Scientist: A phenylalanine on one of the target's helices sits in the middle of this site, among tyrosines and aliphatic side chains. The target is a STAS/SEC14 domain-containing protein from unclassified Sphingobacteriales: MNVIIHHEKFKLSVLEDSHLQLSVSGDLHQLEVESIFIGLEQGLEQLRRADGKKVLLADVTKLADVHASGRRVVFLRLYNLGFDRIACFGRTSYIKYLIQFIIIGLRMSDRIRYFESEAAAREWLNS

The starting design is a 65-residue minibinder: MSLEEIFEKIARKFMKKSPNPFDIFDAAYYIFRRVLEEFGLDEETAEELFKILEELFKEFLEEAE

A model of the two together, with the target as the first chain:
Amino acid sequence: MNVIIHHEKFKLSVLEDSHLQLSVSGDLHQLEVESIFIGLEQGLEQLRRADGKKVLLADVTKLADVHASGRRVVFLRLYNLGFDRIACFGRTSYIKYLIQFIIIGLRMSDRIRYFESEAAAREWLNS
Amino acid sequence: MSLEEIFEKIARKFMKKSPNPFDIFDAAYYIFRRVLEEFGLDEETAEELFKILEELFKEFLEEAE
Repeated sequence: MNVIIHHEKFKLSVLEDSHLQLSVSGDLHQLEVESIFIGLEQGLEQLRRADGKKVLLADVTKLADVHASGRRVVFLRLYNLGFDRIACFGRTSYIKYLIQFIIIGLRMSDRIRYFESEAAAREWLNS
Repeated sequence: MSLEEIFEKIARKFMKKSPNPFDIFDAAYYIFRRVLEEFGLDEETAEELFKILEELFKEFLEEAE
């Protein structure tokens, strides 16, 4: 697994034949979210799945908030990266609903799902 | 008027003022987050209110396009 980002609030790695793996924590603003998206682009260049699909596992368990400036970046950038599947997992909190609103707004309901456990997220991601 | 009807009326008014899809999204999320924080709703009630916002959000997204 190759580490792309090692930051206080977020870590991004590539398992080359499988998926990108992201974890985030704390409060994210525009600059943090932009850095994550730069890393996601770099990770997608390294991903070498046999089926050619773009797959992300995102741990949002410790995420406290994504502020408006960061949410705007997600809304503008995420769709065009072309992920086939994004599995998010974390606590049952308002972050669940934030992710659900993002899914609806980006019309990605068939490609992004939120789970309350890592095991469930990994199962769906590999199905 | 039920809680759900009051909530829908306020949410609709708030979203109607929003000029673009991002602002509609941000308004919906802000309203929902504030209600959860201020009233400490149980999970069942929170899911019901979220469903109302989801339907409104879809409606306004279609109108903005």

How do they meet?

Colleague: The binder's second and third helices close around that residue, the target's Phe101, with salt bridges at the edges of the patch. These structures and all the effects on binding are computed predictions rather than experimental measurements.

Scientist: What happens with tyrosine in place of the binder's Phe50?

Colleague: Predicted affinity falls. Phe50, on the third helix, lies against the target's Tyr97, Gln100 and Phe101. The mutant cannot be placed reliably on the target, so it is only an inference that this largely nonpolar spot has no use for a hydroxyl.

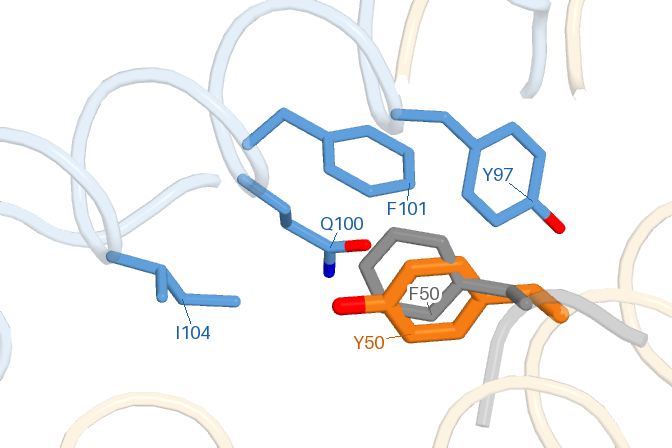
Tyrosine (orange) in place of the binder's Phe50 (gray), with the target's Tyr97, Gln100, Phe101 and Ile104 in blue. Dashes in these pictures mark polar contacts in a single prediction; the text goes by what most predictions agree on, which may be fewer bonds.

Scientist: And leucine in place of Tyr29, with valine in place of Ile31?

Colleague: The pair is predicted to be beneficial, and this mutant becomes the working design. Both are on the second helix. Leu29 meets the target's Arg71, Tyr94, Leu98 and Phe101, as tyrosine does, while position 31 has no lasting target contact either way. Leucine may suit this greasy patch better, but neither substitution can take the credit alone.

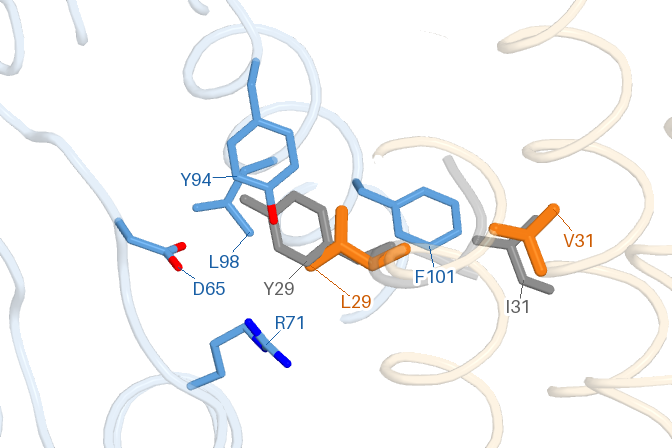
Leucine in place of Tyr29 and valine in place of Ile31, with the target's Arg71, Tyr94, Leu98 and Phe101.

Scientist: What about tyrosine in place of Phe32 and lysine in place of Arg33?

Colleague: Predicted affinity falls sharply. In the working design, these second-helix residues cover the target's tyrosines: Phe32 touches Tyr97, while Arg33 lies along Tyr94 and pairs with the target's Asp65. The mutant has no dependable bound model to show which substitution matters.

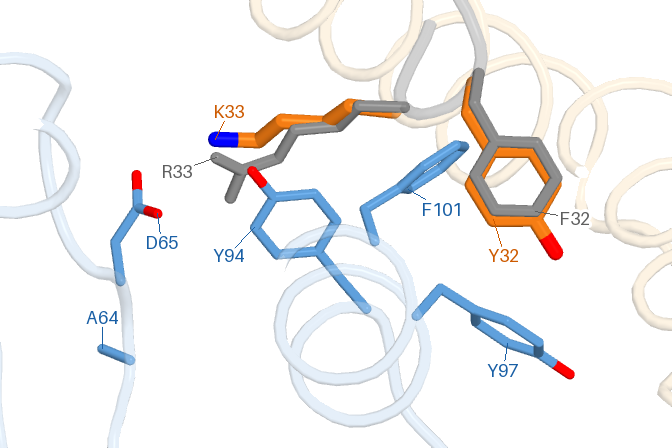
Tyrosine in place of Phe32 and lysine in place of Arg33, with the target's Asp65, Tyr94, Tyr97 and Phe101.

Scientist: Isoleucine in place of Arg33, by itself?

Colleague: That is expected to be a far weaker binder. Its position on the target is uncertain, but a short, branched hydrocarbon offers neither arginine's charge near the target's Asp65 nor its reach along Tyr94. Either could matter.

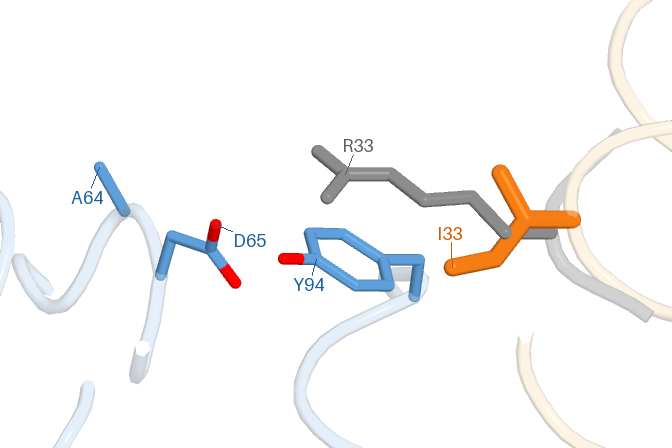
Isoleucine in place of Arg33, with the target's Ala64, Asp65 and Tyr94.

Scientist: How does glutamate in place of Asp26 fare?

Colleague: It is expected to enhance affinity and joins the working design. Asp26, on the second helix, forms salt bridges with the target's Arg71 and Arg72, whereas glutamate keeps only Arg71. The binder's Phe22 gains contact with Arg71 and its Phe32 with Phe101, though its Arg33 nears the like-charged Arg71. The longer acid may let the helix settle more comfortably.

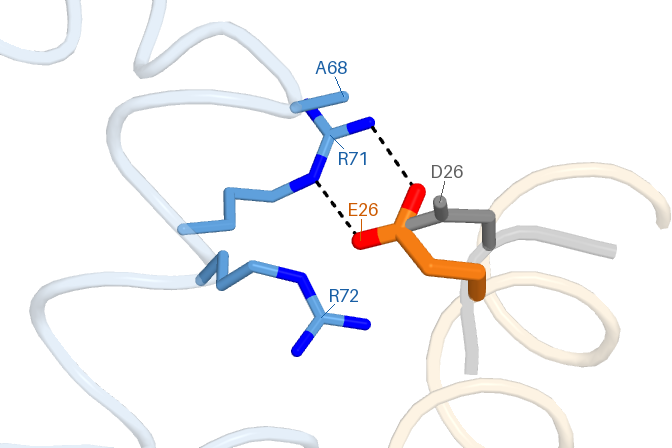
Glutamate in place of Asp26, with the target's Ala68, Arg71 and Arg72.

Scientist: And next door, glycine in place of Ala27?

Colleague: Predicted affinity rises, so the glycine is kept. Neither residue has a persistent contact with the target, and glycine usually destabilizes a helix, so the gain is unexplained.

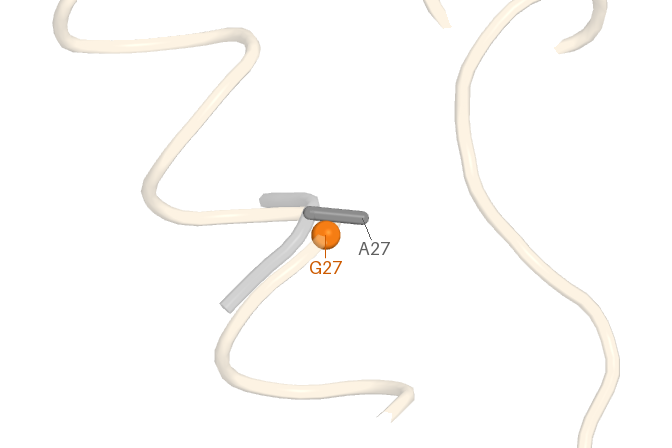
Glycine in place of Ala27, with no target residue close enough to be drawn.

Scientist: What of phenylalanine in place of Arg33, together with leucine in place of Glu43?

Colleague: The predicted effect is strongly negative. Phe33 still touches the target's Tyr94 but cannot pair with Asp65. Leu43, on the third helix, stays against the target's Thr92 and removes a negative charge near its Glu116. Meanwhile the binder's Leu29 loses Tyr94, and its Lys58 loses the target's Ile104. Any relief from repulsion seems outweighed, though the substitutions cannot be judged separately.

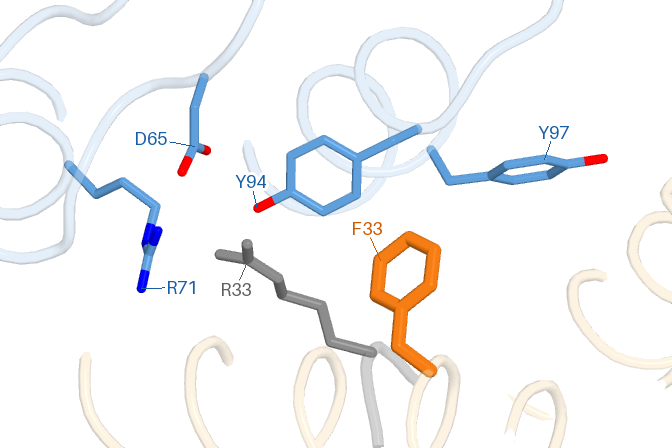
Phenylalanine in place of Arg33, with the target's Asp65, Arg71, Tyr94 and Tyr97.

Scientist: Methionine in place of Phe22?

Colleague: It is expected to reduce affinity greatly. The Phe22 ring, on the second helix, rests against the target's Arg71, Arg72 and Phe75, and methionine loses Arg71. A flat aromatic face probably suits arginines and a neighbouring ring better than a flexible chain does, even a hydrophobic one.

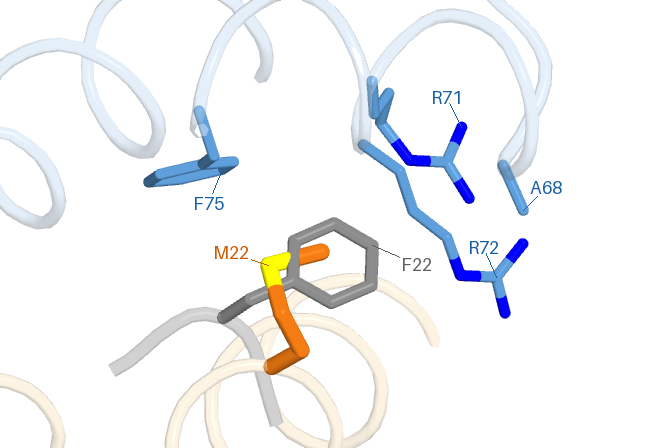
Methionine in place of Phe22, with the target's Ala68, Arg71, Arg72 and Phe75.

Scientist: What does arginine in place of Glu55 do?

Colleague: The predicted effect is positive, and the working design takes it on. This third-helix position has no stable target contact before or after, although the binder's Phe32 now also reaches the target's Tyr94. The benefit may be indirect, and the contacts do not show how it arises.

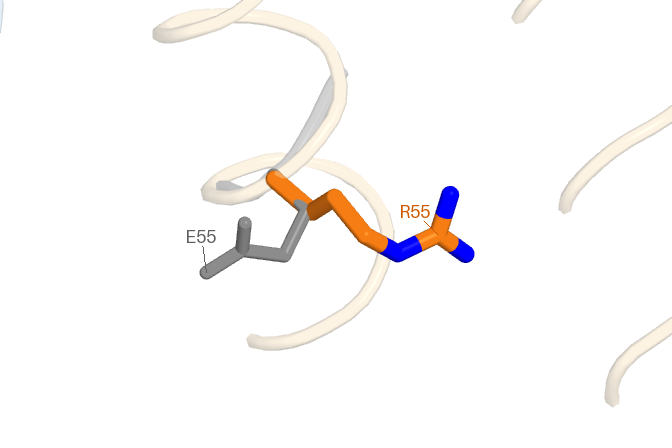
Arginine in place of Glu55, with no target residue near enough to appear.

Scientist: How about glutamine in place of Ala46 and lysine in place of Glu54?

Colleague: Together they are predicted to be strongly deleterious. Little changes at these third-helix positions: 46 still only grazes the target's Tyr97, and 54 still lies against its Ile104. The binder's Glu47 gains packing against Tyr97, while its Phe32 loses Tyr94. Those shifts hardly account for so large a drop.

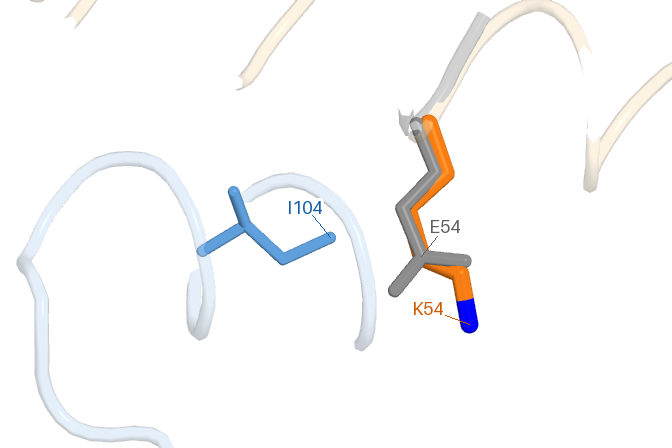
Lysine in place of Glu54, with the target's Ile104.

Scientist: And tryptophan in place of Phe32, with leucine in place of Phe57?

Colleague: This mutant is expected to be a much weaker binder. Trp32 keeps the target's Tyr97 and Phe101 but loses Tyr94. Leu57, on the third helix, keeps the target's Phe101 and Ile104 but no longer reaches Gly105. The binder's Phe25 also loses the target's Leu98. Tryptophan may be too bulky, leucine too small to fill the space above a glycine, or both.

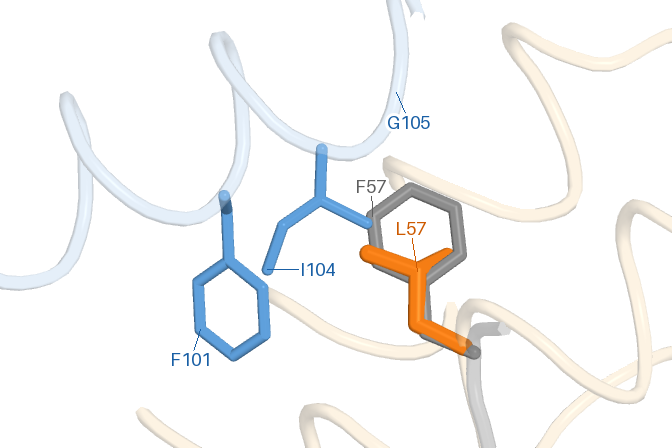
Leucine in place of Phe57, with the target's Phe101, Ile104 and Gly105.

Scientist: Proline in place of Glu43?

Colleague: Predicted affinity falls. Glu43 rests on the target's Thr92, whereas proline merely brushes its Tyr97. A new contact between the binder's Glu65 and the target's Arg107 apparently does not compensate. Proline's rigid backbone may shift how the third helix sits.

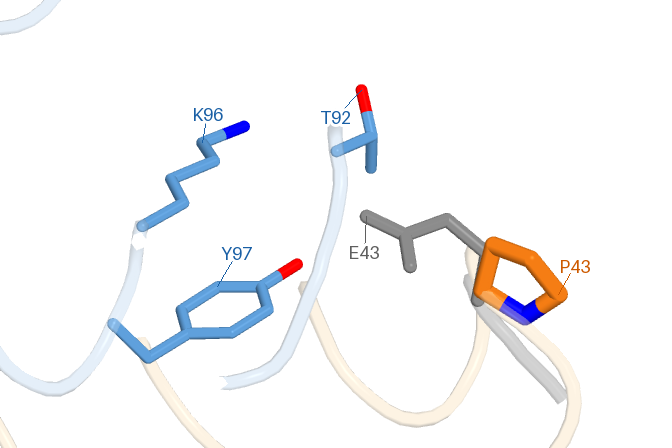
Proline in place of Glu43, with the target's Thr92, Lys96 and Tyr97.

Scientist: What does lysine in place of Arg33 do alone?

Colleague: It is predicted to be neutral, and the working design keeps arginine. Lysine stays against the target's Tyr94 and near its Arg71 but loses the salt bridge to Asp65. That bridge therefore seems dispensable, and a long, positive side chain may be what counts. This also casts suspicion on Tyr32 in the earlier pair, although the working design has since changed.

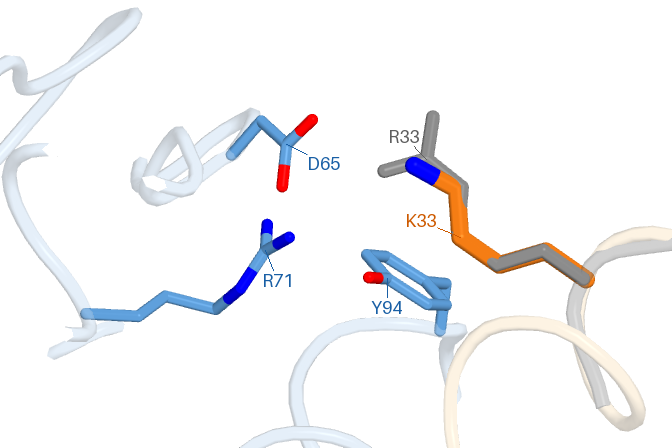
Lysine in place of Arg33, with the target's Asp65, Arg71 and Tyr94.

Scientist: And lysine in place of Glu54 alone?

Colleague: Predicted affinity falls steeply, so this substitution is enough to explain the result with Gln46. Lysine still touches the target's Ile104, but the binder's Phe25 and Phe32 lose the target's Leu98 and Tyr94, respectively. Reversing the charge may be costly at a site bearing Lys96 and Arg107, though no direct repulsion appears.

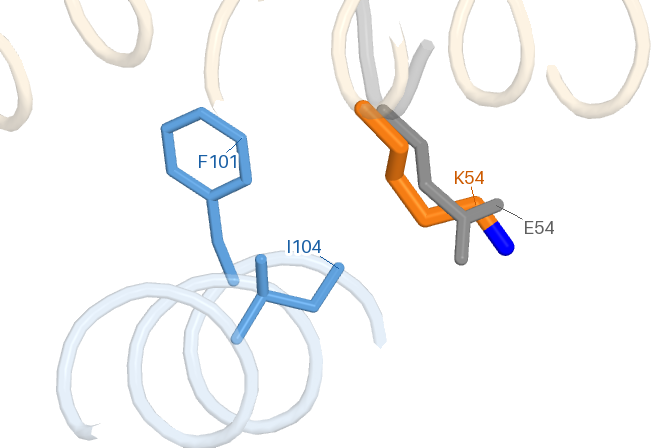
Lysine in place of Glu54, with the target's Phe101 and Ile104.

Scientist: What about tryptophan in place of Phe32, with glutamine in place of Ala46?

Colleague: The predicted effect is negative. Trp32 again loses the target's Tyr94, and Gln46, like alanine, only skims its Tyr97. The drop is smaller than when tryptophan accompanies Leu57, suggesting that the leucine carries a cost of its own.

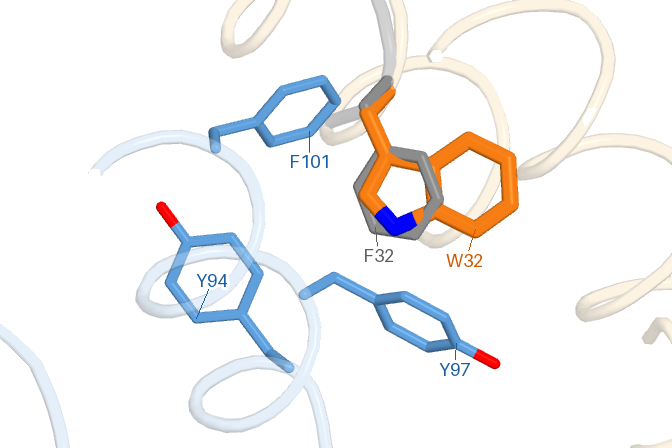
Tryptophan in place of Phe32, with the target's Tyr94, Tyr97 and Phe101.

Scientist: And lysine in place of Glu54, with leucine in place of Phe57?

Colleague: The combination is expected to reduce affinity severely. Both still touch the target's Ile104, but Leu57 misses its Gly105, and the binder's Phe25 and Phe32 lose the same contacts as with Lys54 alone. Since that lysine is so costly by itself, leucine's share is unclear.

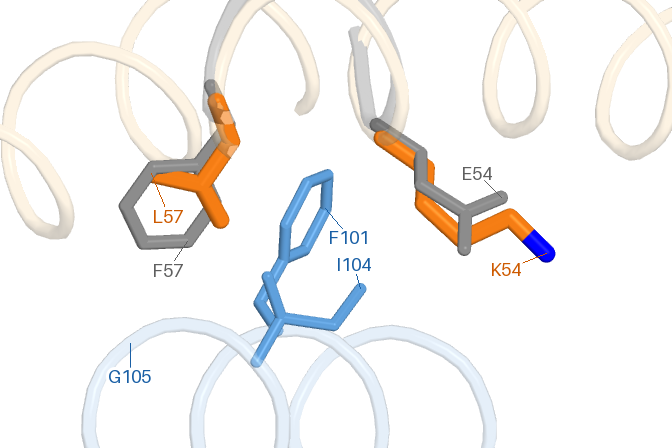
Lysine in place of Glu54 and leucine in place of Phe57, with the target's Phe101, Ile104 and Gly105.

Scientist: Which design comes out best overall?

Colleague: The one carrying Glu26, Gly27, Leu29, Val31 and Arg55. It is expected to be a far stronger binder than the starting design, and its interface is modelled with confidence. Its sequence is: MSLEEIFEKIARKFMKKSPNPFDIFEGALYVFRRVLEEFGLDEETAEELFKILERLFKEFLEEAE

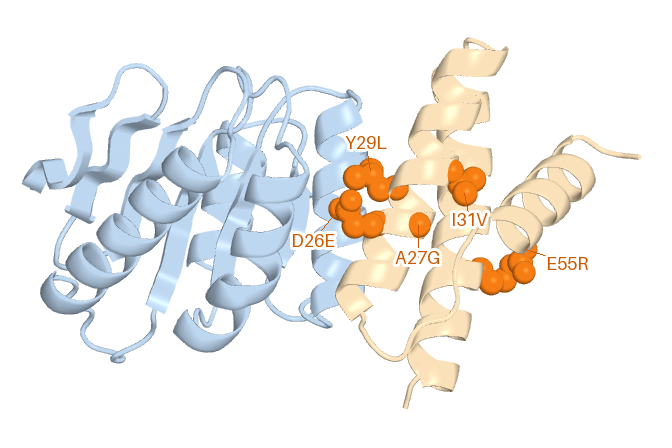
The final complex, with the target pale blue, the binder pale orange and side chains that differ from the start as orange spheres.

Scientist: So what does this target want from a binder?

Colleague: The predictions favor a hydrophobic cradle for the target's Phe101, made of the binder's Phe25, Ala28, Leu29, Phe32, Phe50, Leu53 and Phe57. They prefer phenylalanine at binder positions 22 and 50, and probably at 32 and 57, where the evidence comes only from paired substitutions.

Around that core, they favor glutamate at 26 facing the target's Arg71, arginine or lysine at 33 along its Tyr94, and glutamate at 54 beside its Ile104. The binder's Glu47 bonds with the target's Lys96 and Tyr97, though no mutant tests it. Away from the interface, Gly27 and Arg55 are favored for unclear reasons.

The predictions argue against hydrophobic residues at 33, lysine at 54, proline at 43 and methionine at 22, and against adding hydroxyls to the core rings or changing the size of Phe32 and Phe57.